The target was an Rpn family recombination-promoting nuclease/putative transposase from Bacillota, possibly a single domain of it.

Target sequence: MLGVEYQSTIDQKMVVRTRIYEMLDYYNQLISGRKKLMPNIMIVFYAGSSFWKAPQRLQEMMDKSKSMEKYYNDWKYFFVDIKEIDTTKIKNSQVRYLVEAVQGLYEGSKRINDENR

Starting minibinder: QDLVTVDLPFNFDFELIDGGKVRVDVFVTVTVPPSLVDNLRRNIRLIREIVKPLVKDILNPPVRRRRRRRRQ

Predicted structure:
Amino acid sequence: MLGVEYQSTIDQKMVVRTRIYEMLDYYNQLISGRKKLMPNIMIVFYAGSSFWKAPQRLQEMMDKSKSMEKYYNDWKYFFVDIKEIDTTKIKNSQVRYLVEAVQGLYEGSKRINDENR
Amino acid sequence: QDLVTVDLPFNFDFELIDGGKVRVDVFVTVTVPPSLVDNLRRNIRLIREIVKPLVKDILNPPVRRRRRRRRQ
Repeated sequence: MLGVEYQSTIDQKMVVRTRIYEMLDYYNQLISGRKKLMPNIMIVFYAGSSFWKAPQRLQEMMDKSKSMEKYYNDWKYFFVDIKEIDTTKIKNSQVRYLVEAVQGLYEGSKRINDENR
Repeated sequence: QDLVTVDLPFNFDFELIDGGKVRVDVFVTVTVPPSLVDNLRRNIRLIREIVKPLVKDILNPPVRRRRRRRRQ
């Protein structure tokens, strides 16, 4: 069931997909007999050359009416772009080494990387 | 240079010092040439071993107290 893969560009619907995964996890916890939910944290790690333009908050996808805005619910996932990680804060040396190697691959690319550093 | 985006889901459970549990769901999104997609799928276990410590370093969860100094 899990591990469904789509072969597409950056998925503009990621905030909806992650919300669905979270709600499915909570629903499964309840039907398995839990009375209180074990909290679920949702993270998107991005390792790609393009800038991540997908919405990170649900309300960014909404066609909102300003007069009703206080009633809209919201949701977001936590987003991490490997290109932007401050590796000096990574304590595990093997992890730091790997992240730095990935970052170096994107520094060698002269396309989008030159635009935004 | 055609690239595709592959989403690799992982989950990790952490037990916190107060006895509470939290699940961290990670959607690893990778942009690669299509020829590498099968390699990503075949190496999911290795990718998991990379992702888990990275998640720990980023979230720095207050896991069970075993904050023991490693001793020589």

All structures and effects described here are model predictions, untested by experiment.

## Mutant 1: T29V

The T29V mutant was predicted to bind better than the starting design and became the baseline. In the binder's second strand, Val29 kept threonine's backbone hydrogen bonds to target Phe45 and Ala47 and its packing against Tyr46 and Trp52. Replacing a hydroxyl with a methyl probably suited these aromatic neighbors.

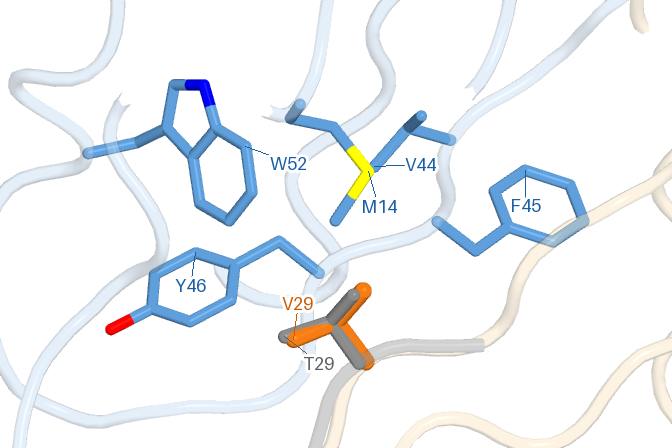
T29V near target Phe45, Tyr46 and Trp52, with the old side chain gray, the new one orange and target residues blue. Dashes in these pictures mark polar contacts in a single prediction; the description keeps to bonds found in a majority of the models.

## Mutant 2: P9I

With P9I in place, predicted binding matched the baseline. In the first strand, isoleucine reached target Leu2 and Tyr21 where proline had no stable contact, but binder Val28 lost target Phe45. The mutation was dropped.

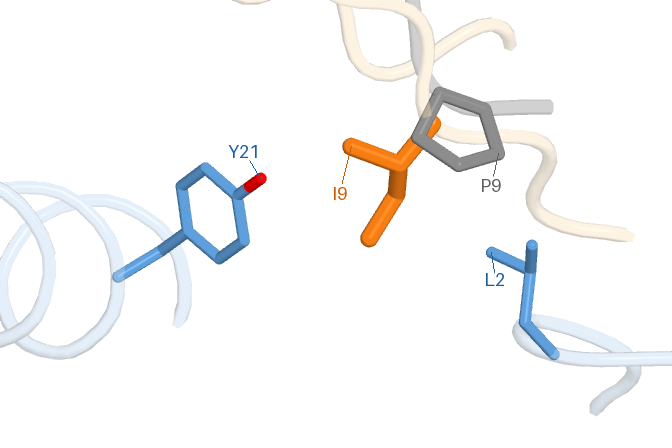
P9I beside target Leu2 and Tyr21.

## Mutant 3: P53L, D57Y, L59E

Predicted binding fell sharply after these three helix mutations. Leu53 still met target Val95, and Tyr57, like aspartate, only grazed the target. Glu59 lost leucine's packing on target Ile43, and binder Ile58 lost target Val80. A charge beside this hydrophobic surface was a plausible cause, though not isolated.

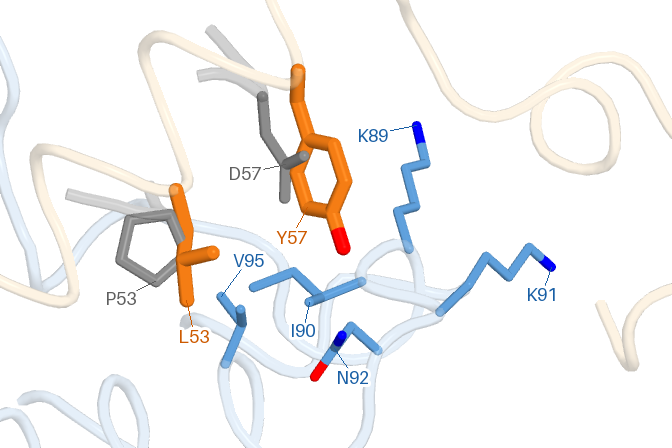
D57Y and P53L near target Lys91, Asn92 and Val95.

## Mutant 4: R23E, V29H, P53I

This mutant's modelled hold was neither firmer nor looser than the baseline's. Glu23 replaced a salt bridge to target Asp25 with a like-charge approach, His29 traded target Tyr46 for Met14, and Ile53 added target Asn92. Both strand positions kept their backbone hydrogen bonds, perhaps explaining the tolerance. The baseline stood.

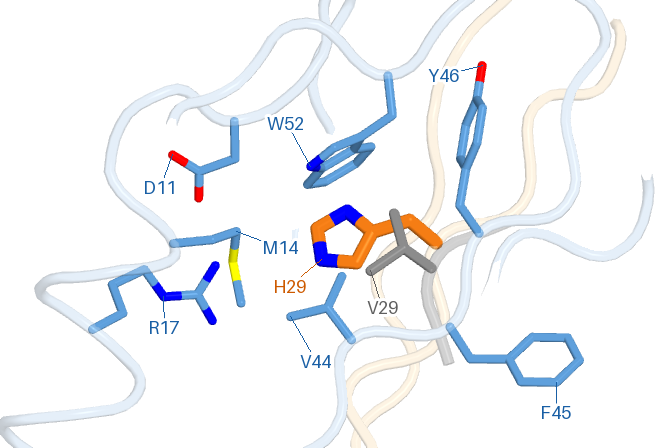
V29H among target Met14, Tyr46 and Trp52.

## Mutant 5: L3R, D7Y, V28E

This combination was predicted to bind far worse than the baseline. Tyr7 gave up aspartate's salt bridge to target Arg17, although it gained hydrogen bonds to Gly3, Glu5 and Asp11. Glu28 put a charge against target Phe45, while Arg3 remained peripheral. Binder Thr31 also lost its backbone bond to target Ala47. Either the broken salt bridge or the charge on the aromatic ring could have contributed.

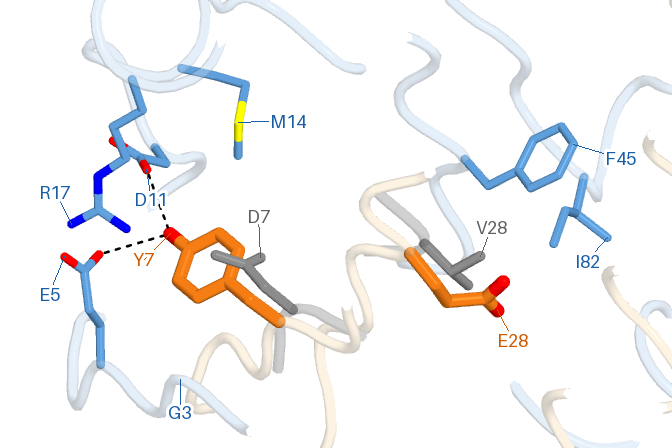
D7Y and V28E with target Glu5, Asp11, Arg17 and Phe45.

## Mutant 6: T5V, R41K, P53E

With these mutations, the modelled binder engaged the target better, and all three entered the baseline. Val5 kept threonine's backbone bond to target Gln7 and added packing on Gln7, Thr9 and Ile10. In the helix, Lys41 reached target Val4 where arginine had no lasting contact, and Glu53 still met Val95. The added packing may have helped, but the contributions could not be separated.

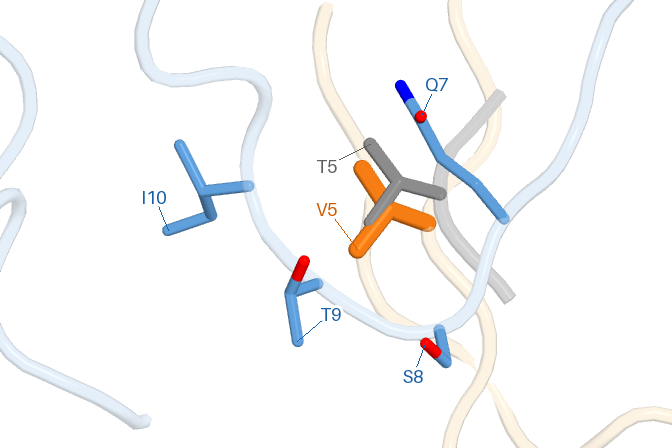
T5V beside target Gln7, Thr9 and Ile10.

## Mutant 7: L8F

Predicted binding was essentially unchanged after L8F, which was not kept. The larger first-strand side chain lost leucine's contact with target Val4, while binder Phe27 gained target Met14.

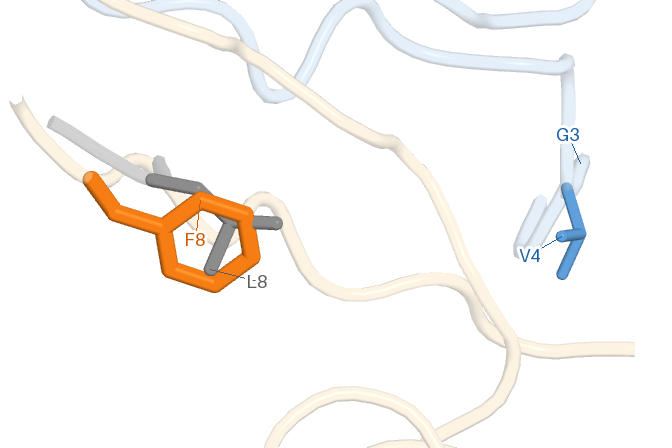
L8F near target Gly3 and Val4.

## Mutant 8: L8N

The computed hold of L8N was likewise no firmer or looser, leaving the baseline in place. Asn8 exchanged packing on target Val4 for a backbone bond to Gly3. Binder Val4 gained contacts as its neighbor Val5 lost some, suggesting that this region could settle in several comparable ways.

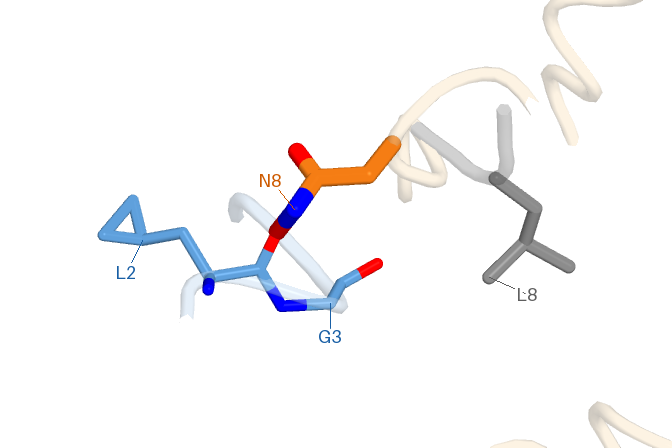
L8N near target Leu2 and Gly3, with the old binder superimposed on the new pose.

## Mutant 9: V5R, P9S, V26Q

This mutant was predicted to bind worse than the baseline. Arg5 abandoned valine's contacts with target Gln7, Thr9 and Ile10, forming a salt bridge with Asp11 but approaching the like-charged Arg17. Ser9 traded packing on target Gly3 for a backbone bond to Met1, and Gln26 placed a polar amide against Phe45. The new bonds apparently did not offset poorer hydrophobic packing.

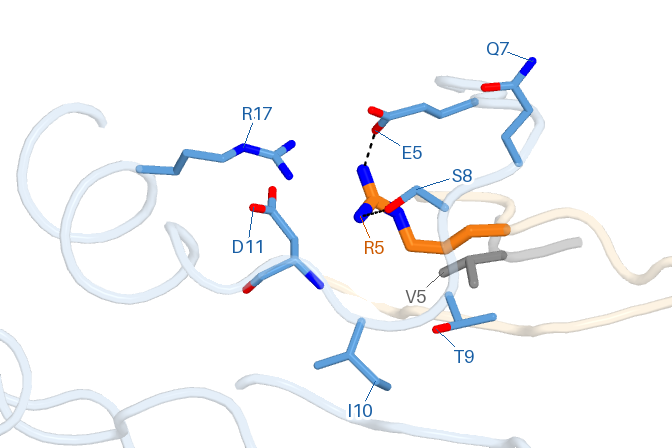
V5R with target Gln7, Ile10, Asp11 and Arg17.

## Mutant 10: L3F, V24L, V51F

With these larger side chains, predicted engagement was weaker than the baseline's. Phe3 stayed marginal, Leu24 still met target Ile41 and Ile43, and Phe51 still met Phe45. However, binder Ile58 and Leu59 lost target Val80 and Ile43, respectively, so extra bulk may have displaced the helix end.

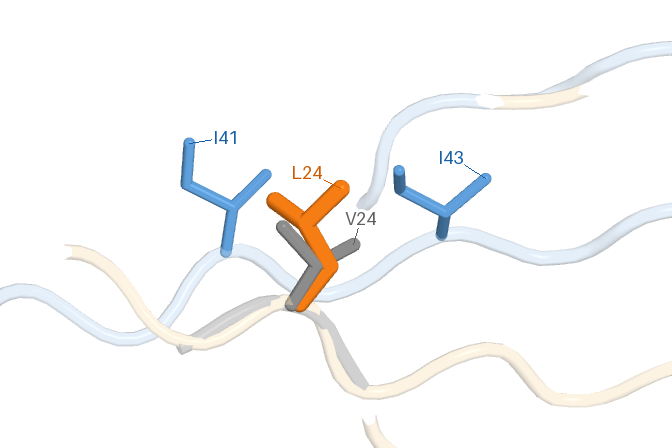
V24L against target Ile41 and Ile43.

## Mutant 11: D25T, V30I, R71A

Predicted binding improved after these mutations, and all three joined the baseline. Thr25 preserved aspartate's hydrogen bonds to target Asn40, Ile41 and Ile43 and its contact with Met42, and added packing on Tyr21. Ile30 rested on target Ala47, which valine had only brushed, and binder Asn11 gained a hydrogen bond to target Tyr21. Position 71 made no stable contact either way. Closer packing and one less negative charge near target Asp25 were plausible, unseparated causes.

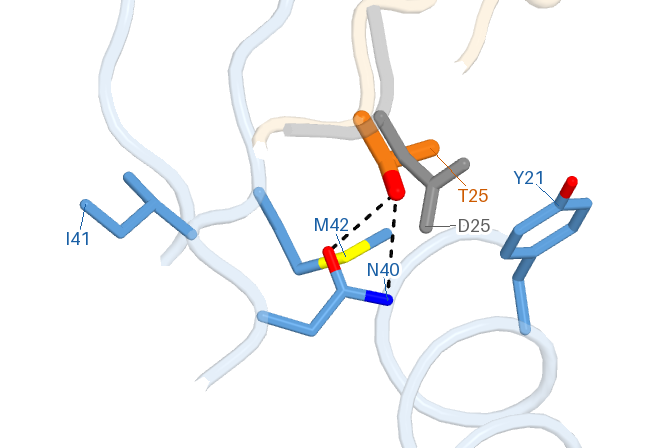
D25T among target Tyr21, Asn40, Ile41 and Met42.

## Mutant 12: N43Q

The modelled hold of N43Q equaled the baseline's, and it was not adopted. Neither amide at this helix position steadily touched the target. Elsewhere, binder Thr31 lost its bond to target Tyr106 and binder Leu59 lost target Ile43, without evident cost.

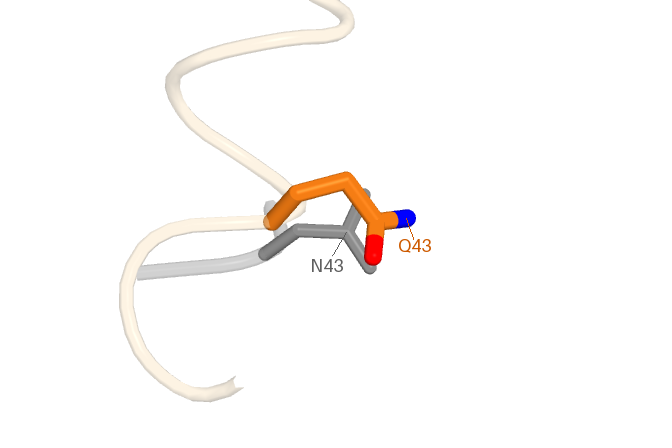
N43Q, with no target residue close enough to be drawn.

## Mutant 13: D57M

D57M was predicted to bind no differently, so aspartate stayed. Methionine exchanged a hydrogen bond to the backbone of target Lys91 for packing on Ile90, while binder Leu54 lost target Val95. The exchanges apparently balanced.

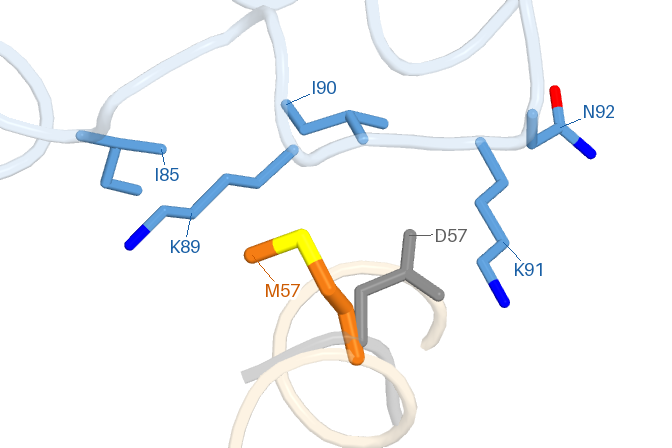
D57M near target Ile90 and Lys91.

## Mutant 14: K21Y, V29P, L59D

With these mutations, predicted engagement was far poorer and the binder shifted on the target. Tyr21 kept lysine's contact with target Met38. Pro29, lacking an amide hydrogen, lost the backbone bonds to target Phe45 and Ala47 and bonded to Thr9 instead. Asp59 lost target Ile43, as glutamate had. Disrupted strand pairing and the acidic residue were both likely contributors.

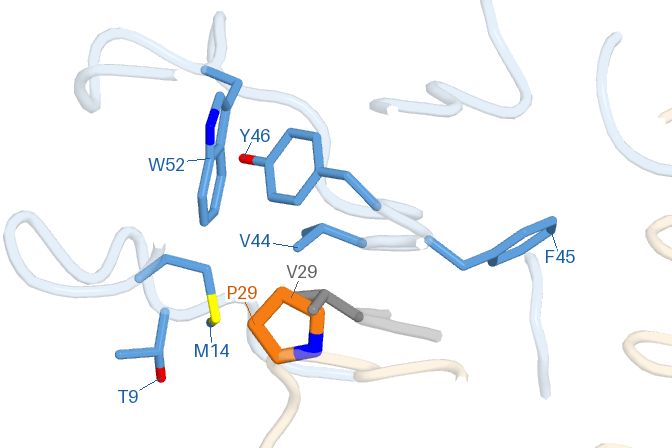
V29P with target Thr9, Val44, Phe45 and Trp52.

## Mutant 15: L3S, F27H, V51R

Predicted binding dropped steeply with this combination. His27 kept phenylalanine's backbone bonds and its contacts with target Thr18, Tyr21 and Met42, even adding Met14 and Val44, but brought a polar ring into a largely hydrophobic site. Arg51 only skimmed target Phe45, where valine had packed, and Ser3 remained peripheral. Binder Val5 also lost target Gln7 and Thr9. Polarity at 27 or 51 may have been responsible.

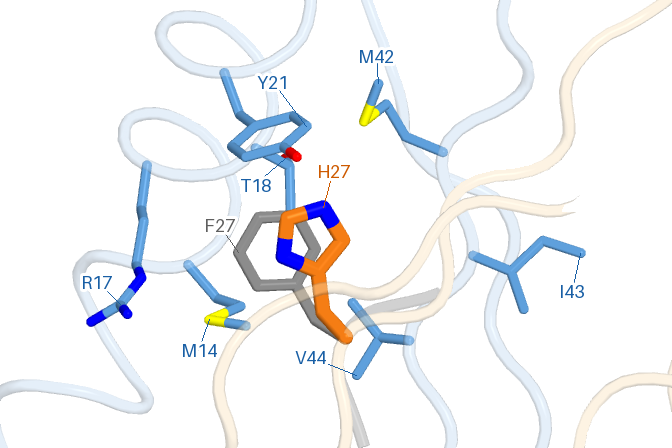
F27H among target Met14, Thr18, Tyr21 and Met42.

## Mutant 16: L8V, V28F, K41M

Against the baseline, this mutant's computed hold was about the same, and it was set aside. Val8 and Met41 both reached target Val4, which their predecessors no longer steadily touched. Phe28 met target Ala47 rather than grazing Phe45. Binder Thr31 exchanged its bonds to target Ala47 and Tyr106 for one to Ser49, possibly offsetting the added packing.

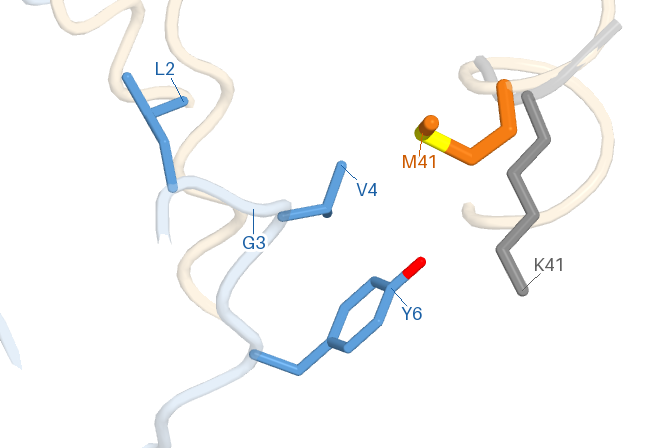
K41M near target Val4 and Tyr6.

## Mutant 17: V5H, D13I, L54T

This mutant was predicted to bind about as well as the baseline, which was retained. His5 lost the bond to target Gln7 but still packed on Thr9 and Ile10. Ile13 settled against target Met38, which aspartate had scarcely reached. Thr54 kept target Phe45 but lost leucine's contacts with Ile90, Val95 and Val99. The contacts did not clearly explain why this loss was tolerated.

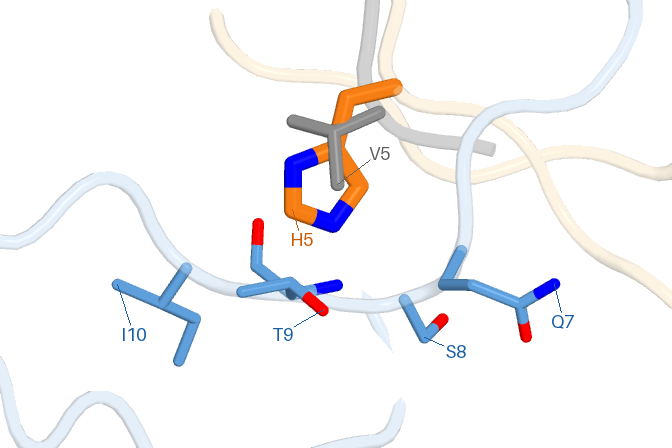
V5H beside target Ser8, Thr9 and Ile10.

## What the target favored

The best design was mutant 11, carrying T5V, D25T, T29V, V30I, R41K, P53E and R71A. It was predicted to bind far better than the starting design, with a confidently modelled interface.

Final sequence: QDLVVVDLPFNFDFELIDGGKVRVTVFVVITVPPSLVDNLKRNIRLIREIVKELVKDILNPPVRRRRRRRAQ

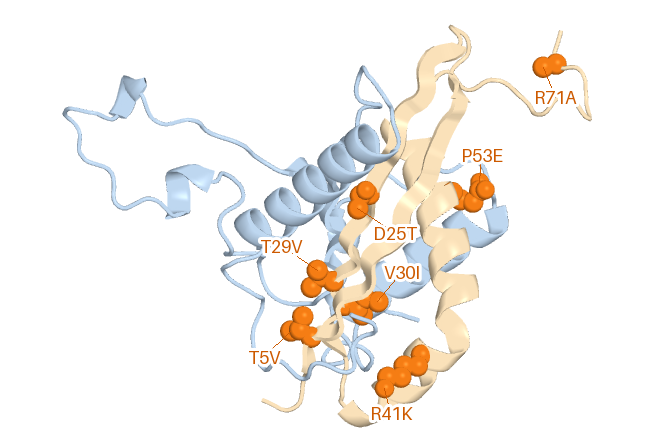
The final complex, with the target pale blue, the binder pale orange and side chains that differ from the start as orange spheres.

The predictions favored a binder strand paired with target residues 39 to 47 through the backbone of positions 23, 25, 27, 29 and 31. Along it, they favored Thr25 and Phe27 by target Tyr21 and Met42, Val29 by Tyr46 and Trp52, and Ile30 by Ala47. Compact aliphatic residues at binder positions 24, 26, 51, 58 and 59 covered the surface around target Ile43 and Phe45. Binder Val5 supplied packing on target Thr9 and Ile10, and binder Asp7 a salt bridge to target Arg17, while positions 8, 43 and 57 tolerated substitution.

The features to avoid, inferred from combined mutations, were proline in the pairing strand, charged or polar groups against target Ile43 and Phe45, a polar ring at binder position 27, and extra bulk at 24 and 51.